Student: A tyrosine sits among charged side chains on one helical face of our target, a bacterial nucleotidyltransferase.

The target sequence is MERSKVFLERLSDFSKSLASLDEALNLDLSKFNEIELDLVKNGQIQKFEYSIELYWKIIKTFLIEQHGIETVSPKSAIKEFFGVNLIDEEEYELLIQMIDDRNRLSHIYNELFFNEIYSRLVKYLSLMQKVIKKIQ

The starting minibinder, 69 residues long, is GIMDRLYDLMRKSMKLDAGSEKYLQVQDLLDEIEHVNHILNHSTDEEEKEKARKRINELIDEGMEIIAQ

The predicted pose of the binder on its target:
Amino acid sequence: MERSKVFLERLSDFSKSLASLDEALNLDLSKFNEIELDLVKNGQIQKFEYSIELYWKIIKTFLIEQHGIETVSPKSAIKEFFGVNLIDEEEYELLIQMIDDRNRLSHIYNELFFNEIYSRLVKYLSLMQKVIKKIQ
Amino acid sequence: GIMDRLYDLMRKSMKLDAGSEKYLQVQDLLDEIEHVNHILNHSTDEEEKEKARKRINELIDEGMEIIAQ
């Protein structure tokens, strides 16, 4: 089963974005003062949000090309991905949680909310890496 | 920079009702931005890269205008 040029380009861009997020999450935070740390954490969150945007678009492209299923939102794409048995229930629930966390970040400022989501970034990175391998 | 503006557009689009006309219009713009950004990141021609940067900024402006309506 061959992958389209669009799918491969999206996969390449996503892989680069995820490697960038991974590198950012491995920075030694102890060397930053309060102002620098705030900038770094916001940058890590922005990389996370961008990676998710690319991620769900890959799933969307896969579903259209391999299953003829059109989707119009991240959650609908993840639901259909679950419906074609490419992820299990635990992966589905974690991916929905990830989308909910991203949506919350665009909402109203809440420092406790930000810190809660920030603590989950490494788990979400691993989740995206694991799931994308299923459709490479 | 461009990435900060792109992130802002993405965040504002998430406040739209998923599947709504505005949401879908902005998603089409984000797809085009992704395509142009791919060109920007893989080009070795500075003139092509500058055109890509200008195009991305124009697409972001258009998306912001749709959201503001």

How do they meet?

Tutor: That tyrosine is target Y50, and the binder's first helix lies against it through M3, Y7 and M10. The second helix offers acidic D31 and E34 to target R10. Every structure and verdict here comes from computation, with no affinity measured.

Student: Is M14->I an upgrade over the starting design?

Tutor: No, it's a predicted downgrade. In the first helix, M14 rests against target R102 and S106, and with isoleucine the model cannot place the binder confidently. A shorter, branched side chain may not reach as far.

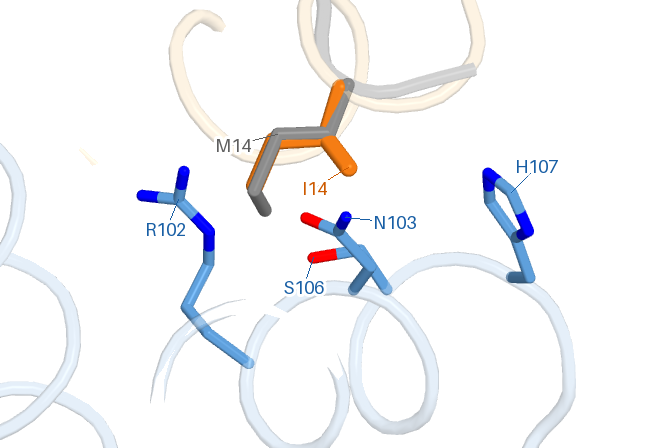
M14->I near target R102 and S106, with the old side chain gray, the new one orange and target residues blue. In every panel, a dashed line is a polar contact in that particular model; the description keeps to bonds found in a majority of the models.

Student: How does Y7->I/K15->Q/Y23->W bind by comparison?

Tutor: Far more weakly, by prediction. Binder Y7 lies against target Q46 and Y50, while K15 grazes target S106 and Y23 skims the target's V72 loop. The variant has no reliable pose, so I can't assign blame.

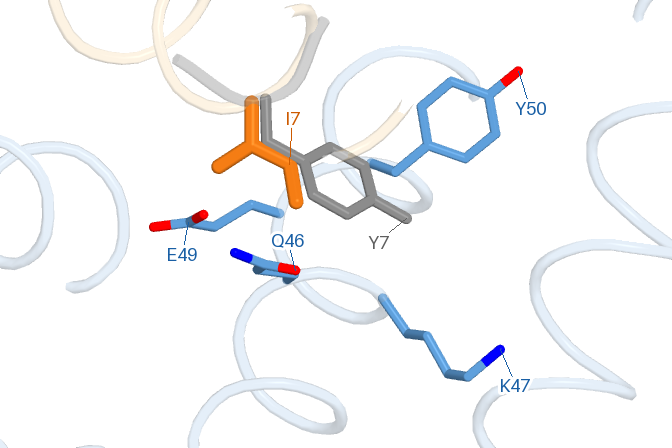
Y7->I near target Q46 and Y50, with the variant laid onto the earlier pose.

Student: Is the Q27->D variant a poorer binder?

Tutor: Yes, it is predicted to be poorer. Q27, in the second helix, hydrogen-bonds to target K57. Aspartate might seem to suit a lysine, but no dependable pose emerges to explain the result.

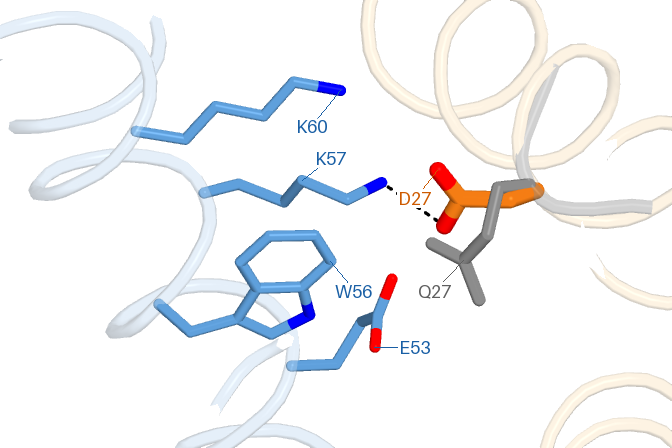
Q27->D near target E53, K57 and K60.

Student: Could M14->W cost the binder some grip?

Tutor: No, the modelled grip tightens. Tryptophan keeps the contact with target R102, trades target S106 for E49, and hydrogen-bonds to target E53. Its broad ring probably covers the carbon stems of these charged residues well. Although the second helix loses some contacts, this becomes our working design, the one we build on.

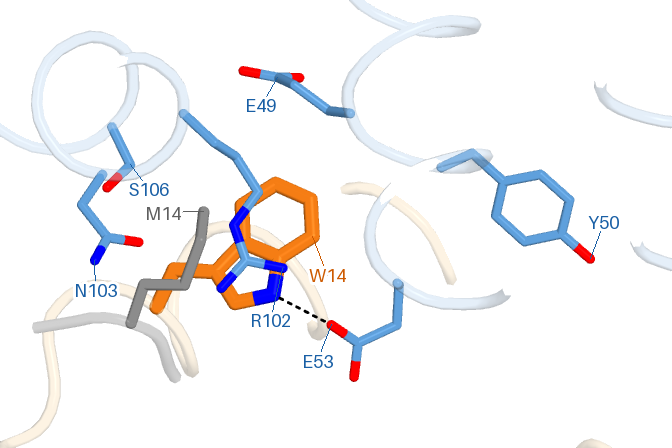
M14->W near target E49, E53 and R102.

Student: Is M10->Y/K15->T/L24->V an improvement over the working design?

Tutor: No, the prediction is a step backward. Tyrosine touches target Y50 and E53 as methionine does, but T15 only brushes target S106 and H107, where lysine packs, and V24 loses leucine's contact with target V72. Lost reach is a plausible cause, though no substitution is isolated.

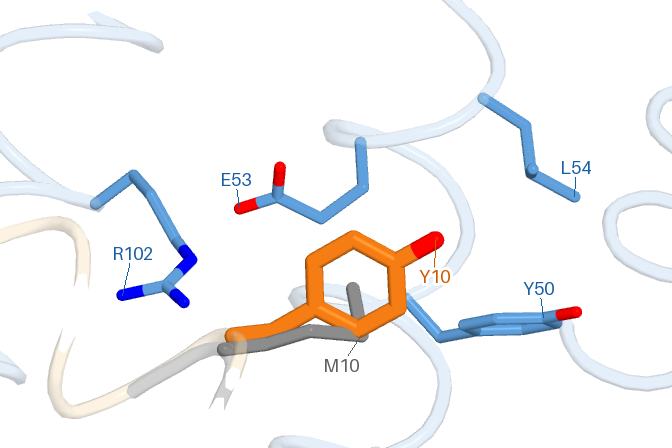
M10->Y near target Y50 and E53.

Student: With W14 in place, is Q27->D an upgrade?

Tutor: No, it's a predicted sideways move, so Q27 stays. Aspartate replaces the hydrogen bond with salt bridges to target K57 and K60, but sits near negative target E53, and binder W14 loses its bond to that residue. Gains and costs may cancel. Notice that the same substitution fares differently in a different background.

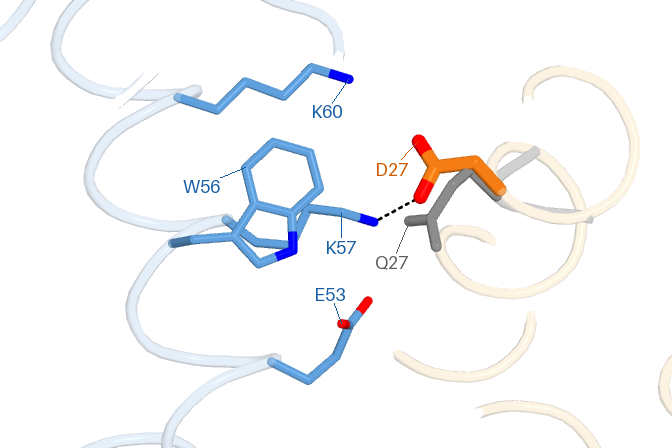
Q27->D near target E53, K57 and K60.

Student: How does Y23->W/D31->M compare with the working design?

Tutor: It is expected to bind far more weakly, with no trustworthy pose. Binder Y23 only skirts target W56 and the V72 loop, whereas D31 forms salt bridges with target R10 and K57. Methionine cannot pair with those charges, though the tryptophan could also be responsible.

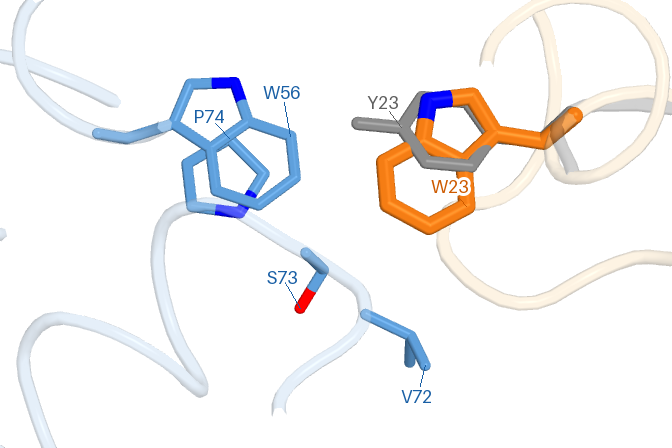
Y23->W near target W56, V72 and P74, with the variant laid onto the earlier pose.

Student: Is M10->L/E34->N a poorer binder?

Tutor: Yes, far poorer in the prediction, and its placement is uncertain. Binder M10 lies against target Y50 and E53, and E34 both leans on and pairs with target R10. Both replacements are shorter, so either might fall short of its partners.

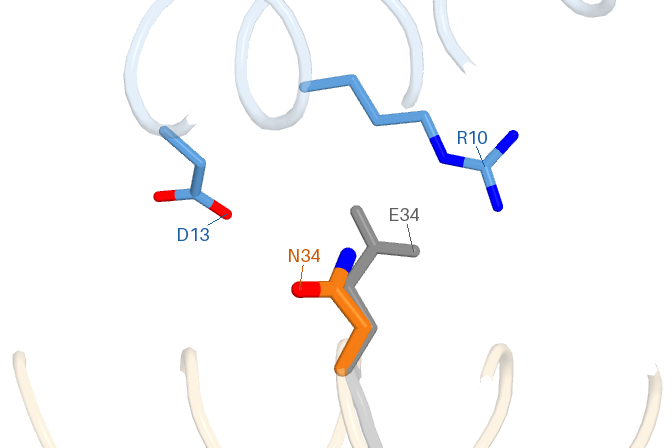
E34->N near target R10 and D13, with the variant laid onto the earlier pose.

Student: Could R11->W/W14->Y/E34->W cost some grip?

Tutor: Yes, the predicted grip loosens greatly, and no clear pose remains. The variant gives up two salt bridges, binder R11 to target E49 and binder E34 to target R10, while changing the ring against target R102. I can't separate those effects.

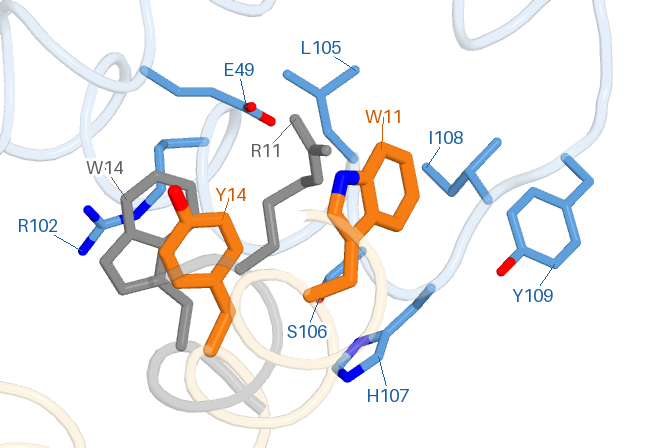
W14->Y and R11->W near target E49, R102 and S106.

Student: Is Y7->H/W14->Y an improvement?

Tutor: No, it's computed to be on par, so the working design stands. The pose shifts, but H7 still touches target Q46. Y14 keeps target R102 and hydrogen-bonds to target E49 instead of E53. Another aromatic ring with a hydrogen-bond donor seems tolerable here, at least alongside H7.

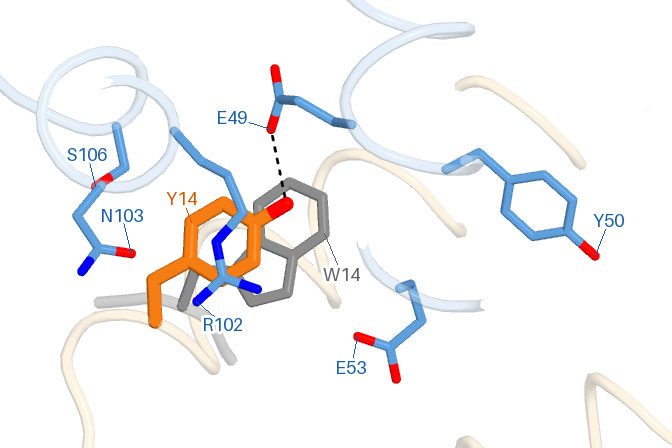
W14->Y near target E49, E53 and R102.

Student: Is Y7->V/A18->S an upgrade?

Tutor: Yes, a predicted upgrade, and we keep both. Valine retains the contact with target Q46, while S18, in the binder's loop, hardly touches the target. Binder M3 and L6 now meet target Y50, and binder D4 hydrogen-bonds to target Q46, although W14 loses its hydrogen bond. A smaller residue 7 may let the helix settle closer, but serine could contribute too.

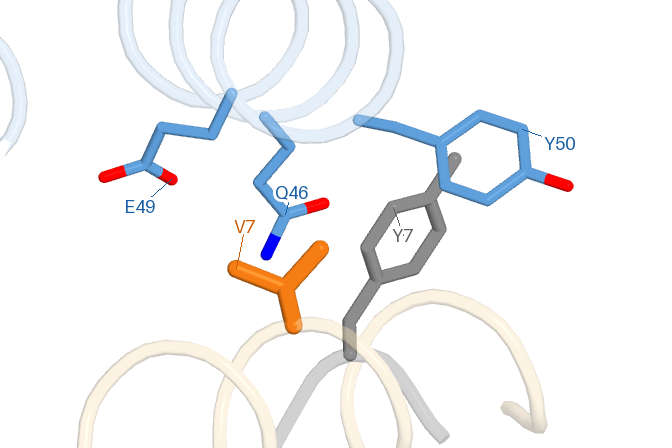
Y7->V near target Q46, E49 and Y50.

Student: How does R11->E/K15->R bind against that new reference?

Tutor: Far more weakly, the model predicts, and it finds no convincing pose. Binder R11 pairs with target E49, and K15 rests on target H107. Reversing the charge at 11 would turn attraction into repulsion, a likely but unisolated cause.

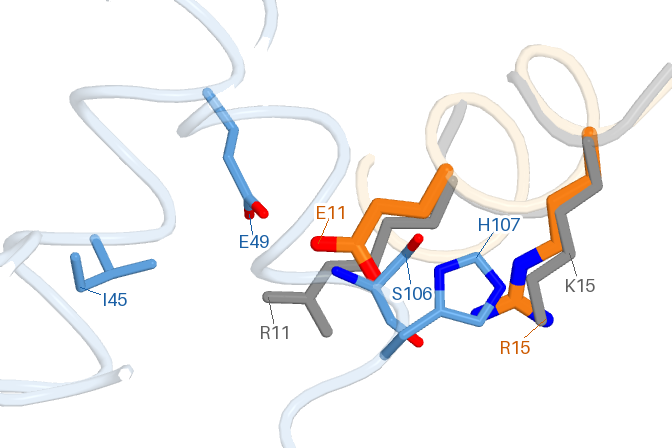
R11->E and K15->R near target E49 and H107, with the variant laid onto the earlier pose.

Student: Is V7->F/H38->T a poorer binder?

Tutor: Yes, predicted to be much poorer, with the pose unresolved. Phenylalanine returns a ring to the spot beside target Q46. Threonine removes a histidine that touches target E9 and hydrogen-bonds to target D13. Crowding at one site or lost reach at the other could explain it.

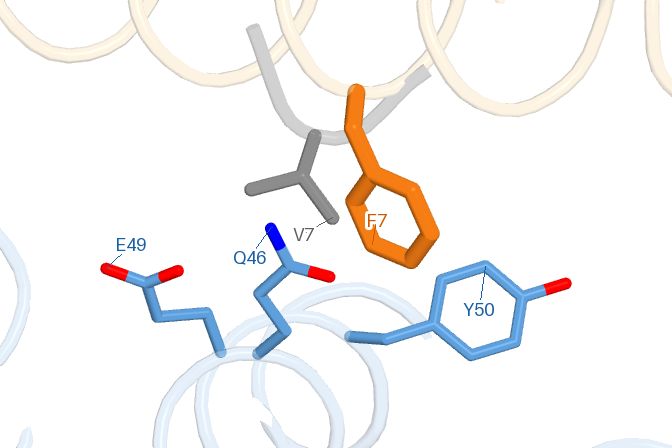
V7->F near target Q46, E49 and Y50.

Student: Could V7->I/Q27->D cost some grip?

Tutor: No, the computed grip tightens, and both enter the working design. Isoleucine extends valine's contact with target Q46 to E49 and Y50. D27 again bridges target K57 and K60 while lying near E53. Aspartate alone brought no gain earlier, which points toward isoleucine, but the background has changed, so the credit belongs to the pair.

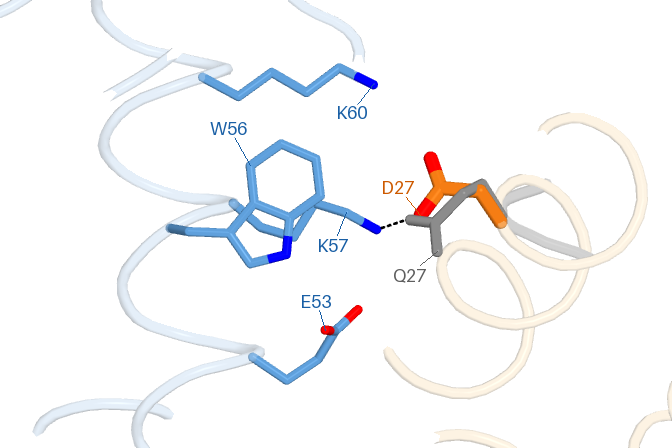
Q27->D near target E53, K57 and K60.

Student: Is D4->V an improvement?

Tutor: No, it's a large predicted step backward. Binder D4 hydrogen-bonds to target Q46, whereas valine makes no lasting contact. Binder I7 also loses target E49, and binder H38 stops packing against target D13. This single substitution suggests that the hydrogen bond helps seat the first helix.

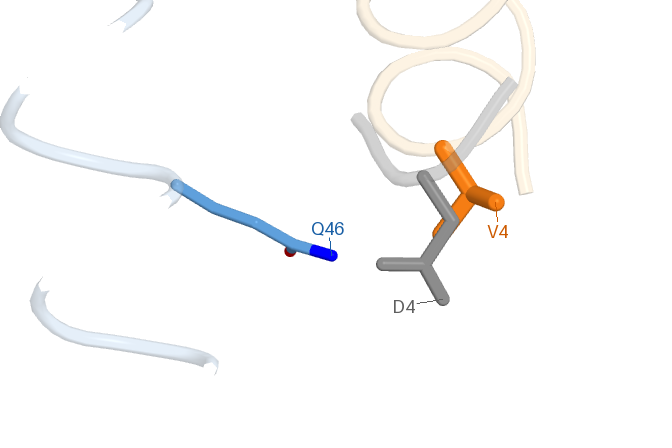
D4->V near target Q46.

Student: Is M3->W/D4->Y an upgrade?

Tutor: No, a steep downgrade is predicted. W3 lands on target Q46 instead of methionine's partner, target Y50, and Y4 loses the hydrogen bond. The pose shifts, and binder L6 and I7 leave target Y50 too. That fits a need for aspartate at 4, though tryptophan's bulk may add to the damage.

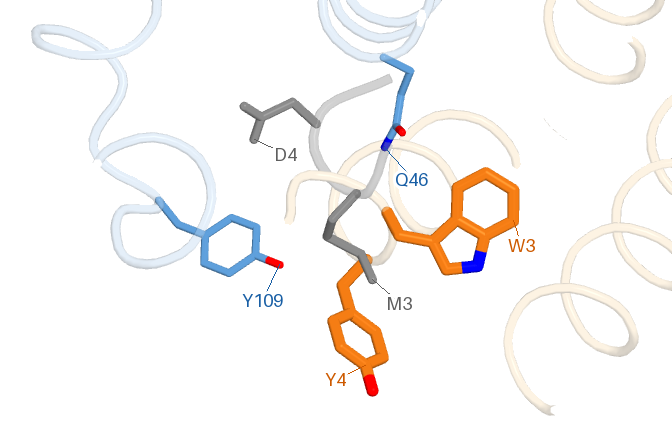
M3->W and D4->Y near target Q46 and Y109, with the old binder laid onto the new pose.

Student: How does E34->K compare with the working design?

Tutor: Its predicted binding is far weaker, with no credible pose. Binder E34 lies against target R10 and L54 and forms a salt bridge with R10, despite having target D13 nearby. Lysine would bring positive charge beside that arginine and is probably repelled.

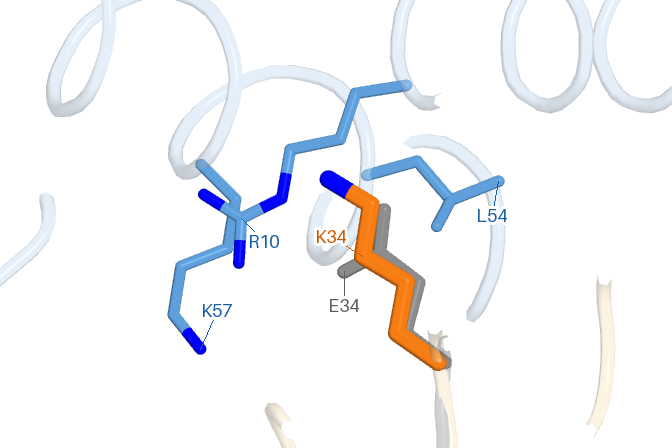
E34->K near target R10, L54 and K57, with the variant laid onto the earlier pose.

Student: Is S18->E/E34->Q/N37->Y a poorer binder?

Tutor: No, it is predicted to be better, and all three stay. E18 reaches target S73, packing and hydrogen-bonding where serine scarcely touches. Q34 still lies against target R10 and L54, giving up the salt bridge but also the like-charge encounter with target D13. Y37 loses asparagine's hydrogen bond to target Y50 and only grazes it. No single substitution can claim the gain.

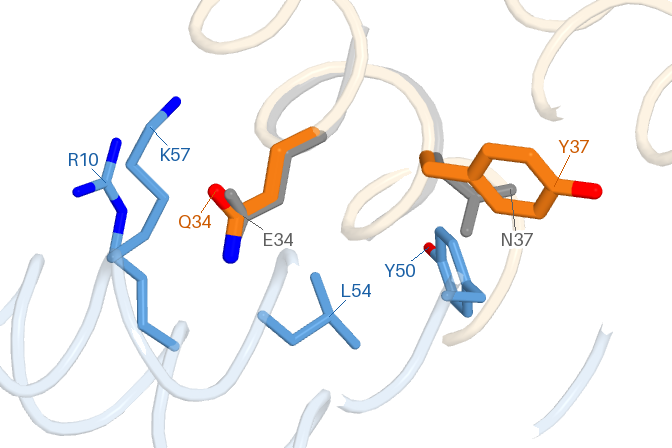
E34->Q and N37->Y near target R10, Y50 and L54.

Student: Which design comes out best overall?

Tutor: That last variant, which has a confidently modelled interface and is predicted to bind far better than the start. It carries Y7->I/M14->W/A18->E/Q27->D/E34->Q/N37->Y.

Its sequence is GIMDRLIDLMRKSWKLDEGSEKYLQVDDLLDEIQHVYHILNHSTDEEEKEKARKRINELIDEGMEIIAQ

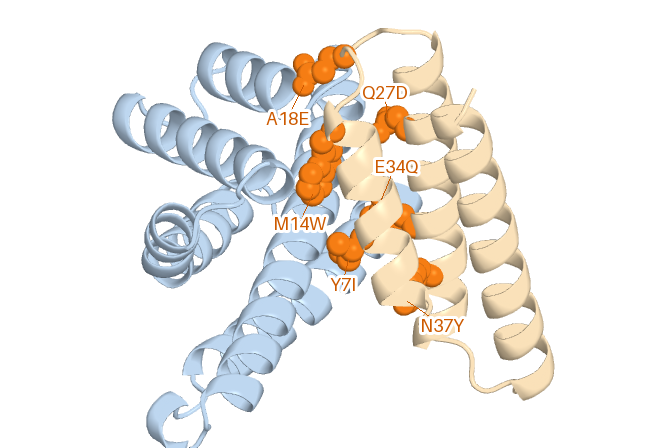
The final complex, with the target pale blue, the binder pale orange and side chains that differ from the start as orange spheres.

Student: So what does this target want from a binder?

Tutor: The predictions favor aliphatic side chains around target Y50, supplied by binder M3, L6, I7 and M10. They favor a broad aromatic at 14 against target E49 and R102, with aspartate at 4 for target Q46 and arginine at 11 for target E49.

Along the second helix, the best design presents D27 and D31 to target R10, K57 and K60, and H38 to target D13. Position 34 seems to need a long polar side chain, though not necessarily a charged one. Binder E18, Y23 and L24 engage the target's V72 and S73 loop. Many of these preferences rest on combined substitutions and remain tentative.

The clearest things to avoid, by prediction, are isoleucine at 14, valine at 4 and lysine at 34. Less certainly, avoid a negative charge at 11, bulky rings at 3 or 7, and removing the charge at 31.